Engineer: The target is Peptidase E from an Actinomycetes bacterium, possibly just one domain of it: MTNRYIVASSGGFIQTDRWGVMLPGQIFKRALELTGKSRPRVLFVLTASGDNPNYLATSYQAVSGLGVDVEHLALFTQPNVPVDQAFDRADLVWVGGGSVANLLALWELHGVTQAARAAWERGAVMAGVSAGSICWHIGGPTDSFGPKLETVTNGMALIPYGNGVHYDNEAQRRPLLHSLVQAKTLPLSFATDDHAAIVYQNSDAIEVVVDTPDSKANAYRVELVNGEVLETALRLGAIN

The starting design is this minibinder: MRSRRFVPEFQRLRKRALKFIREYFEKRGLSHFMMMLSEEEGEDLIDKVAEIFEEYGDEEEAKEFLREYVREHR

Backbone model:
Amino acid sequence: MTNRYIVASSGGFIQTDRWGVMLPGQIFKRALELTGKSRPRVLFVLTASGDNPNYLATSYQAVSGLGVDVEHLALFTQPNVPVDQAFDRADLVWVGGGSVANLLALWELHGVTQAARAAWERGAVMAGVSAGSICWHIGGPTDSFGPKLETVTNGMALIPYGNGVHYDNEAQRRPLLHSLVQAKTLPLSFATDDHAAIVYQNSDAIEVVVDTPDSKANAYRVELVNGEVLETALRLGAIN
Amino acid sequence: MRSRRFVPEFQRLRKRALKFIREYFEKRGLSHFMMMLSEEEGEDLIDKVAEIFEEYGDEEEAKEFLREYVREHR
């Protein structure tokens, strides 16, 4: 049986005291460990930011000292590499933040959805931050349409749950996720604070990881119990 | 303005400014926004916040500046 992991985060990289220089956090390193490879091949997918070149450069810089092979998939203005080949070669796929709504539309258009699913089923680790967390779920709250948060529900559903990100620092995130679960627009859902991640094995939440050892960042389970929304902190309690 | 970037006392304010900008964006889930800025844009942002600290000595004025900066860049 092939292990199938997803690392869904609101973190992964730590800003240094120099602009444009990032370090990998414990979340990104855990994703690498889950590949089981001594020299993993990392595929960066920054569709959510419009394949922003500064984001790409910083991503390459951030992993340059880790003994990994690095590639990227860019879709603007046309794919830089055959989509199937990029995913077939990947051991870890890391998806960057930005607009999850734009990401999902373009992924469907270019066959990225199918290629990513096939890679995950083969045993590649799927991972990402913000939009790159939500995309693996059914959907969740998003700022893709403006400062008033809205909802996407057309996520890839490799994780058949809803997802909230930036949960401790963006005031609209928690109330909106609760209302979506209350309304049954989303089923059981999971949320992460900034610099926290949930590791899923298949579709089961099995671990919470934080970017630094002293972090108080947490993750949450949000579900409808007897007609009322119940939120449970995972890091301070057992994952059931 | 750029010529002041290398004045030693201003460099101390720039270090404080970078720390403040990082904390401001991280606490608001805007880390990806930082990664989208070029090195030149980031250095200019640091200068502007350092100038606010020098003139006002006030984190609230810097917060308002960053709030408007994000609004203008979406």
């Amino acid at each position: 049986m092939t292990n199938r992991y997803i690392v869904a985060s609101s973190g992964g990289f730590i800003q240094t005291d120099r602009w444009g220089v990032m370090l990998p956090g414990q979340i990104f390193k855990r994703a690498l460990e889950l590949t089981g490879k001594s020299r993993p091949r990392v595929l960066f997918v920054l569709t959510a930011s419009g394949d922003n070149p500064n984001y790409l450069a910083t991503s390459y810089q951030a992993v340059s000292g880790l003994g990994v092979d690095v590639e990227h998939l860019a879709l603007f203005t046309q794919p830089n590499v055959p989509v199937d080949q990029a995913f077939d070669r990947a051991d870890l796929v890391w998806v960057g933040g930005g607009s999850v709504a734009n990401l999902l539309a373009l992924w469907e258009l270019h066959g990225v959805t199918q290629a990513a699913r096939a890679a995950w089923e083969r045993g590649a680790v799927m991972a990402g931050v913000s939009a790159g967390s939500i995309c693996w779920h059914i959907g969740g709250p998003t700022d893709s349409f403006g400062p008033k948060l809205e909802t996407v529900t057309n996520g890839m559903a490799l994780i058949p749950y809803g997802n909230g990100v930036h949960y401790d620092n963006e005031a609209q995130r928690r109330p909106l996720l609760h209302s979506l679960v209350q309304a049954k627009t989303l089923p059981l859902s999971f949320a992460t604070d900034d610099h926290a991640a949930i590791v899923y094995q298949n579709s089961d939440a099995i671990e919470v990881v934080v970017d630094t050892p002293d972090s108080k960042a947490n993750a949450y389970r949000v579900e409808l119990v007897n007609g009322e929304v119940l939120e449970t902190a995972l890091r301070l309690g057992a994952i059931n | 303005m750029r010529s002041r970037r290398f004045v030693p006392e201003f460099q101390r304010l720039r270090k404080r400014a970078l720390k403040f900008i990082r904390e401001y964006f991280e606490k608001r889930g805007l880390s990806h926004f930082m990664m989208m800025l070029s090195e030149e844009e980031g250095e200019d942002l640091i200068d502007k916040v350092a100038e606010i600290f020098e003139e006002y000595g006030d984190e609230e004025e810097a917060k308002e500046f960053l709030r408007e900066y994000v609004r203008e860049h979406r």

How does it sit on the target?

Analyst: It has no reliable placement, so no contacts can be assigned. All the structures and outcomes here are computed predictions, and none rests on a binding measurement.

Engineer: What does E43M do, in the binder's third helix?

Analyst: E43 has no known partner to lose. The score is essentially unchanged, and the binder is still unplaced with methionine there. The starting design remains the template, the best so far, on which each mutant is built.

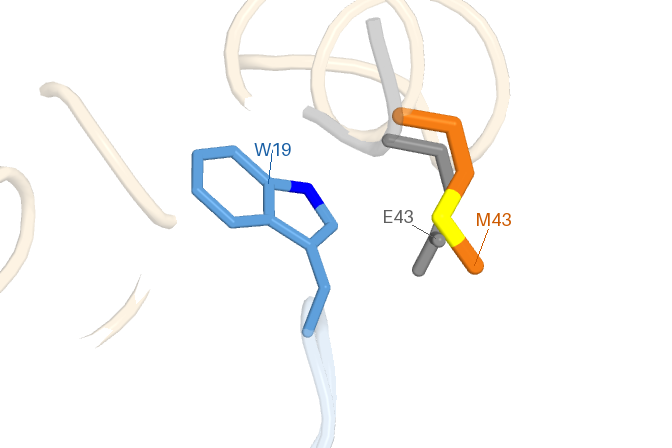
E43M near target W19, with the old side chain in gray, the new one in orange and the target's residues in blue. The close-ups each come from a single predicted structure, whose polar contacts are dashed; the discussion ignores those that don't recur across predictions.

Engineer: And E26L/L37N, in the first helix and a loop?

Analyst: Neither old residue has a defined contact. The calculation disfavors the pair. With the placement still uncertain, there is no structural explanation.

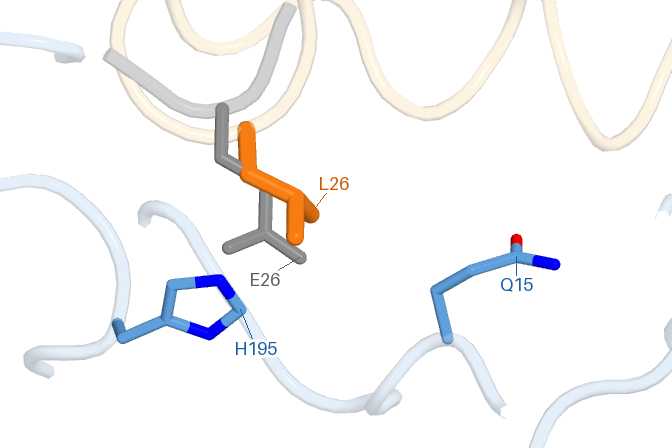
E26L with target Q15 and H195.

Engineer: What about S38Y?

Analyst: S38 is a loop residue, also without an assignable partner. This mutant is inferior by the score. It too is unplaced, so I cannot say what the ring does.

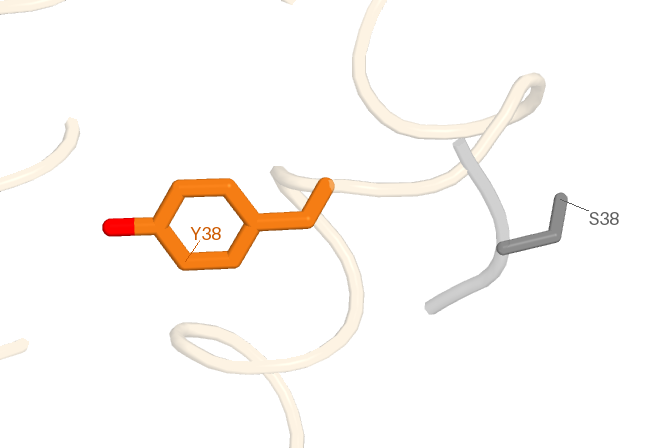
S38Y, with no target residue near enough to draw.

Engineer: How does E26R fare?

Analyst: It reverses the charge of a glutamate with no established contact. The change is predicted to strengthen binding and becomes the template. The binder now has a defined position, with R26 resting against target N169. Arginine's reach may help it settle there.

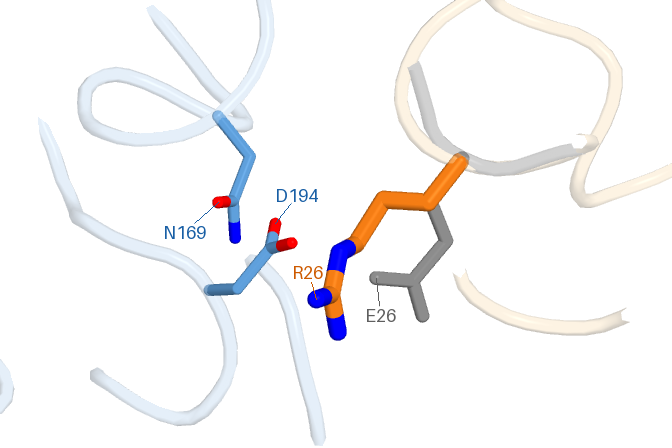
E26R with target N169 and D194.

Engineer: What happens with E39D/E43L in the third helix?

Analyst: In this template, E39 forms a salt bridge with target R18, while E43 lies against target W19 and hydrogen-bonds to its backbone. The mutant is disfavored by the calculation. Neither new residue keeps a lasting contact, and the binder shifts: its R22 finds new hydrogen bonds to target Q15 and D17, but its M34 loses one to W19. Aspartate may be too short, and leucine's side chain cannot hydrogen-bond, though the two effects are not separable.

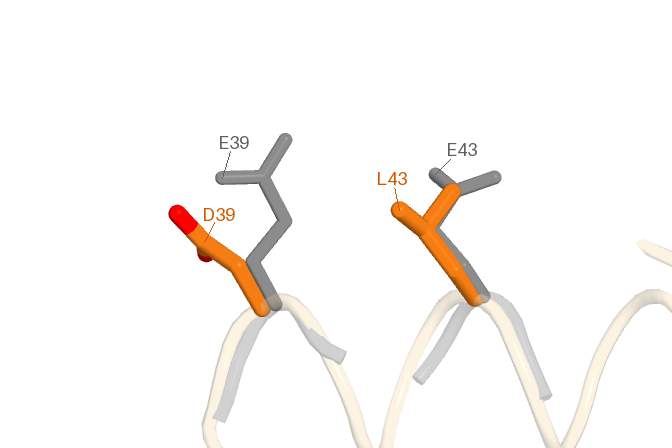
E39D/E43L, with no target residue within drawing range.

Engineer: And L18I/L45F, which keeps both positions hydrophobic?

Analyst: Binder L18, in the first helix, leans on target D17 and W19, and L45, in the third, just grazes W19. Binding is predicted to weaken sharply. The placement becomes uncertain again. Extra branching or a larger ring may fit poorly around that tryptophan, but either change could be responsible.

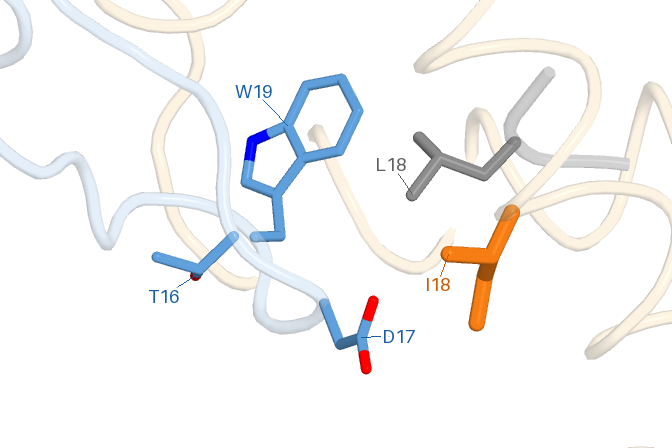
L18I with target T16, D17 and W19.

Engineer: Suppose the two glutamates are changed the other way, E39L/E43D?

Analyst: That again replaces the partners of target R18 and W19. By the score, the result is far inferior. No dependable binding position remains. Plausibly leucine forfeits the salt bridge while aspartate falls short of the W19 backbone.

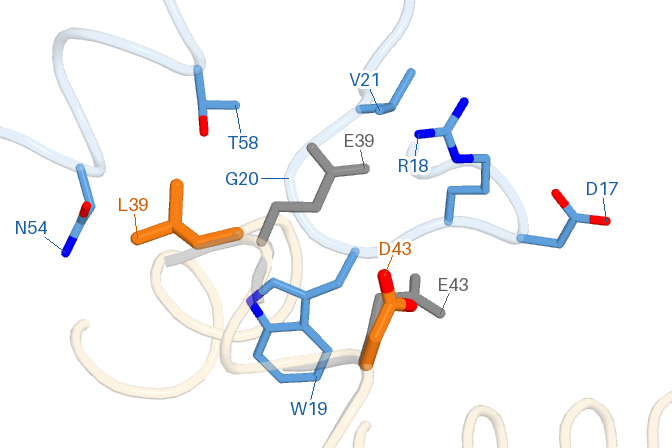
E39L/E43D with target residues including R18, W19 and N54.

Engineer: What about Q11R/R26E, both in the first helix?

Analyst: Binder Q11 has no persistent target contact, and R26 touches target N169. The calculation disfavors this mutant. It is unplaced, like the starting design, which also has E26. That suggests arginine helps position this version of the binder, though Q11R may contribute to the loss.

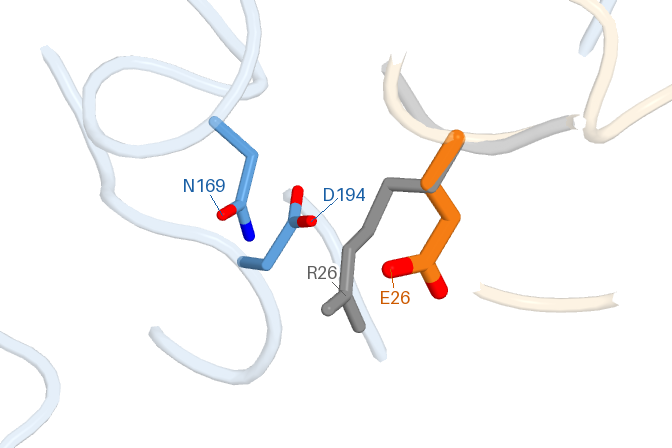
R26E with target N169 and D194.

Engineer: How does G29S/Y56T come out?

Analyst: G29, in the loop after the first helix, only brushes target D143 and E170, and binder Y56, in the third helix, holds no contact. The mutant is superior by the score and takes over as the template. S29 sits against D143 and hydrogen-bonds to E170, while T56 stays off the interface. A small hydroxyl donor suits that acidic patch, although serine's share of the gain is not isolated.

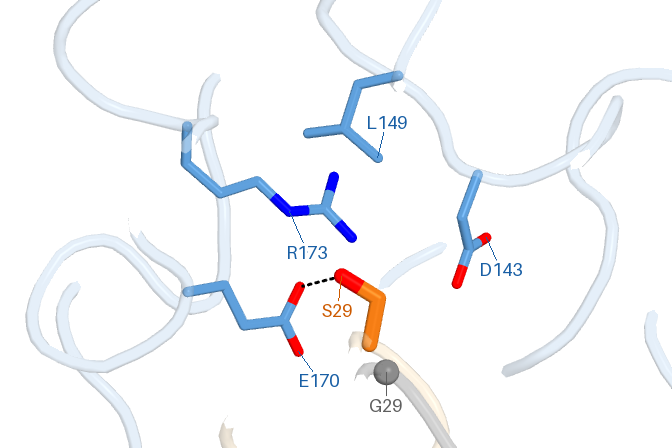
G29S with target D143, L149, E170 and R173.

Engineer: And E39K/E43Y?

Analyst: The glutamates still engage target R18 and W19. This pair is predicted to weaken binding greatly. K39 scarcely reaches W19, and Y43 finds no lasting partner. Binder I21 and M34 also lose contacts with W19, and S29 leaves target D143. Replacing a salt bridge with a like charge may be part of the cost.

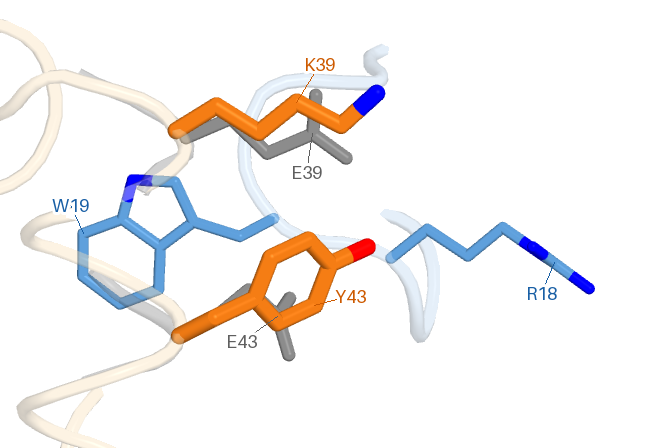
E39K/E43Y with target R18 and W19.

Engineer: What does E39P do alone?

Analyst: It replaces the acid paired with target R18 and leaves E43 intact. The mutant is inferior by the score. Proline only skims target W19 and N54. Binder R14 ends up near the like charge of R18, M36 leaves target S49, and L37 loses a backbone hydrogen bond to W19. Losing the salt bridge is a likely cause, though proline also constrains the backbone.

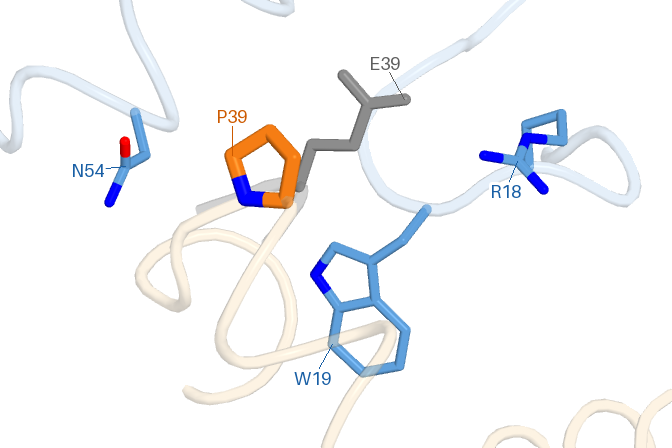
E39P with target R18, W19 and N54.

Engineer: What about nearby E41Q?

Analyst: E41 makes only glancing contact with target N54. The calculation has no real preference, so the template stays. Glutamine touches N54 just as lightly, and although binder L37 loses its hydrogen bond to W19, this charge appears to matter little.

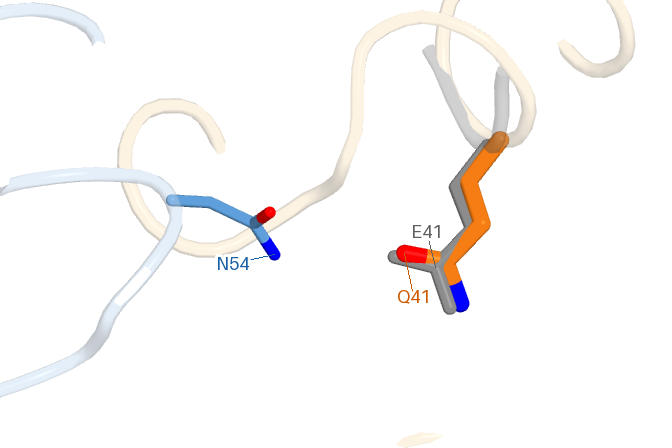
E41Q with target N54.

Engineer: And H32V/M35Y, in the second helix?

Analyst: H32 rests on target G98. M35 lies against target M22, Y55 and T58, and shares a backbone hydrogen bond with Y55. The calculation favors the pair, making it the new template. V32 covers both target G97 and G98. Y35 keeps the M22 and Y55 contacts and adds a hydrogen bond to target Q15, although binder M36 loses touch with target S49. Compact valine may suit the glycines, and tyrosine supplies both a ring and a hydroxyl, but the credit cannot be divided.

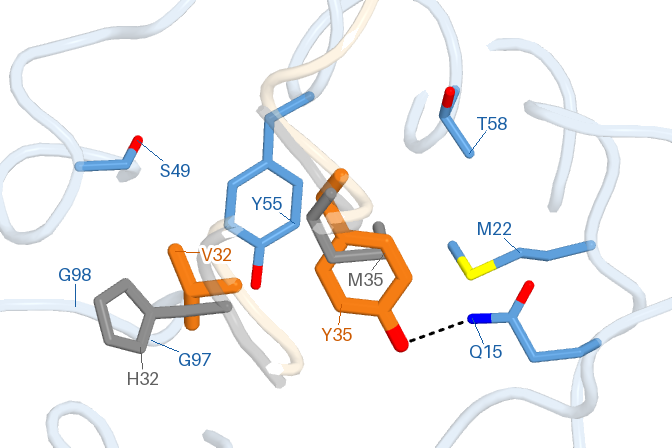
H32V/M35Y with target residues including Q15, M22, Y55, G97 and G98.

Engineer: What happens with S38E?

Analyst: S38 now lightly touches target W19 and N54. The calculation strongly disfavors the change. The binder loses its defined placement. Since tyrosine also scored poorly, this loop position may need a small residue, though the contacts do not establish why.

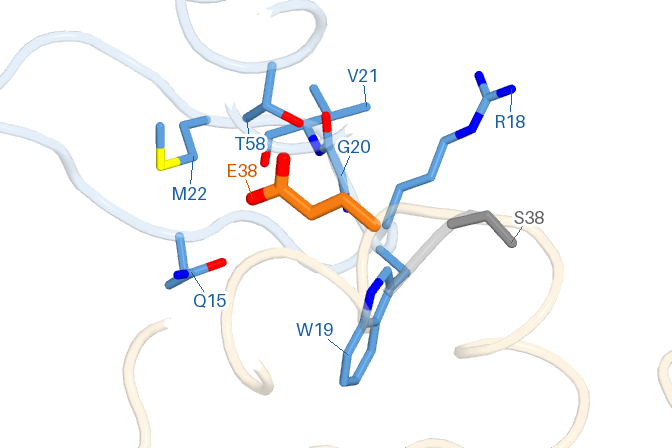
S38E with target residues including R18, W19 and V21.

Engineer: And R26E by itself on this template?

Analyst: R26 now hydrogen-bonds to target N169 and forms a salt bridge with target D194. Restoring glutamate is predicted to strengthen binding, and it is carried forward. E26 hydrogen-bonds to target Q15 and H195. Binder S31 also bonds to Q15, and S29 trades its hydrogen bond with target E170 for one with D194, while L18 leaves target D17 and W19. Arginine was preferred earlier, so the intervening changes probably allow a polar network that glutamate could not establish before.

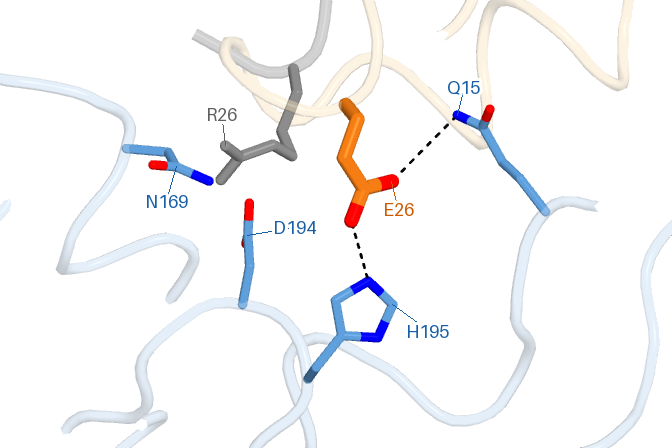
R26E with target Q15, N169, D194 and H195.

Engineer: Which design is best overall?

Analyst: That one, which differs from the start by G29S/H32V/M35Y/Y56T: MRSRRFVPEFQRLRKRALKFIREYFEKRSLSVFMYMLSEEEGEDLIDKVAEIFEETGDEEEAKEFLREYVREHR

It is far superior to the starting design by the score, and its interface is predicted with confidence.

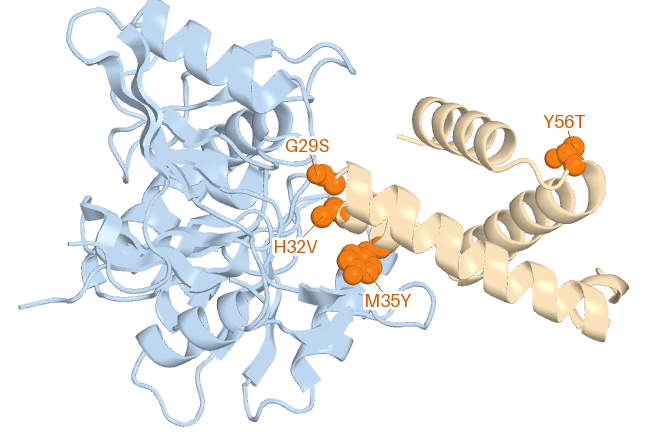
The final complex, with the target in pale blue, the binder in pale orange and the side chains that differ from the start as orange spheres.

Engineer: So what does this target want from a binder?

Analyst: The predictions favor hydrophobic side chains around target W19, supplied by binder I21, M34, L37, L45 and I46. Along the second helix, they favor compact V32 against target Y55 and G97, aromatic Y35 against M22 and T58, and M36 against S49, N52 and Y55, with backbone hydrogen bonds to the target's N52, N54 and Y55.

Polar groups complete the modelled interface. Binder R22, E26 and S31 converge on target Q15, E26 also reaches H195, and the small S29 bonds to D194. Binder R22 and R74 form salt bridges with target D17 and D143, respectively. The preferred charge at binder position 26 depends on the rest of the design.

The calculations argue against enlarging binder S38, making L18I/L45F together, or replacing E39, alone or with E43, although those glutamates are not among the final design's main contacts.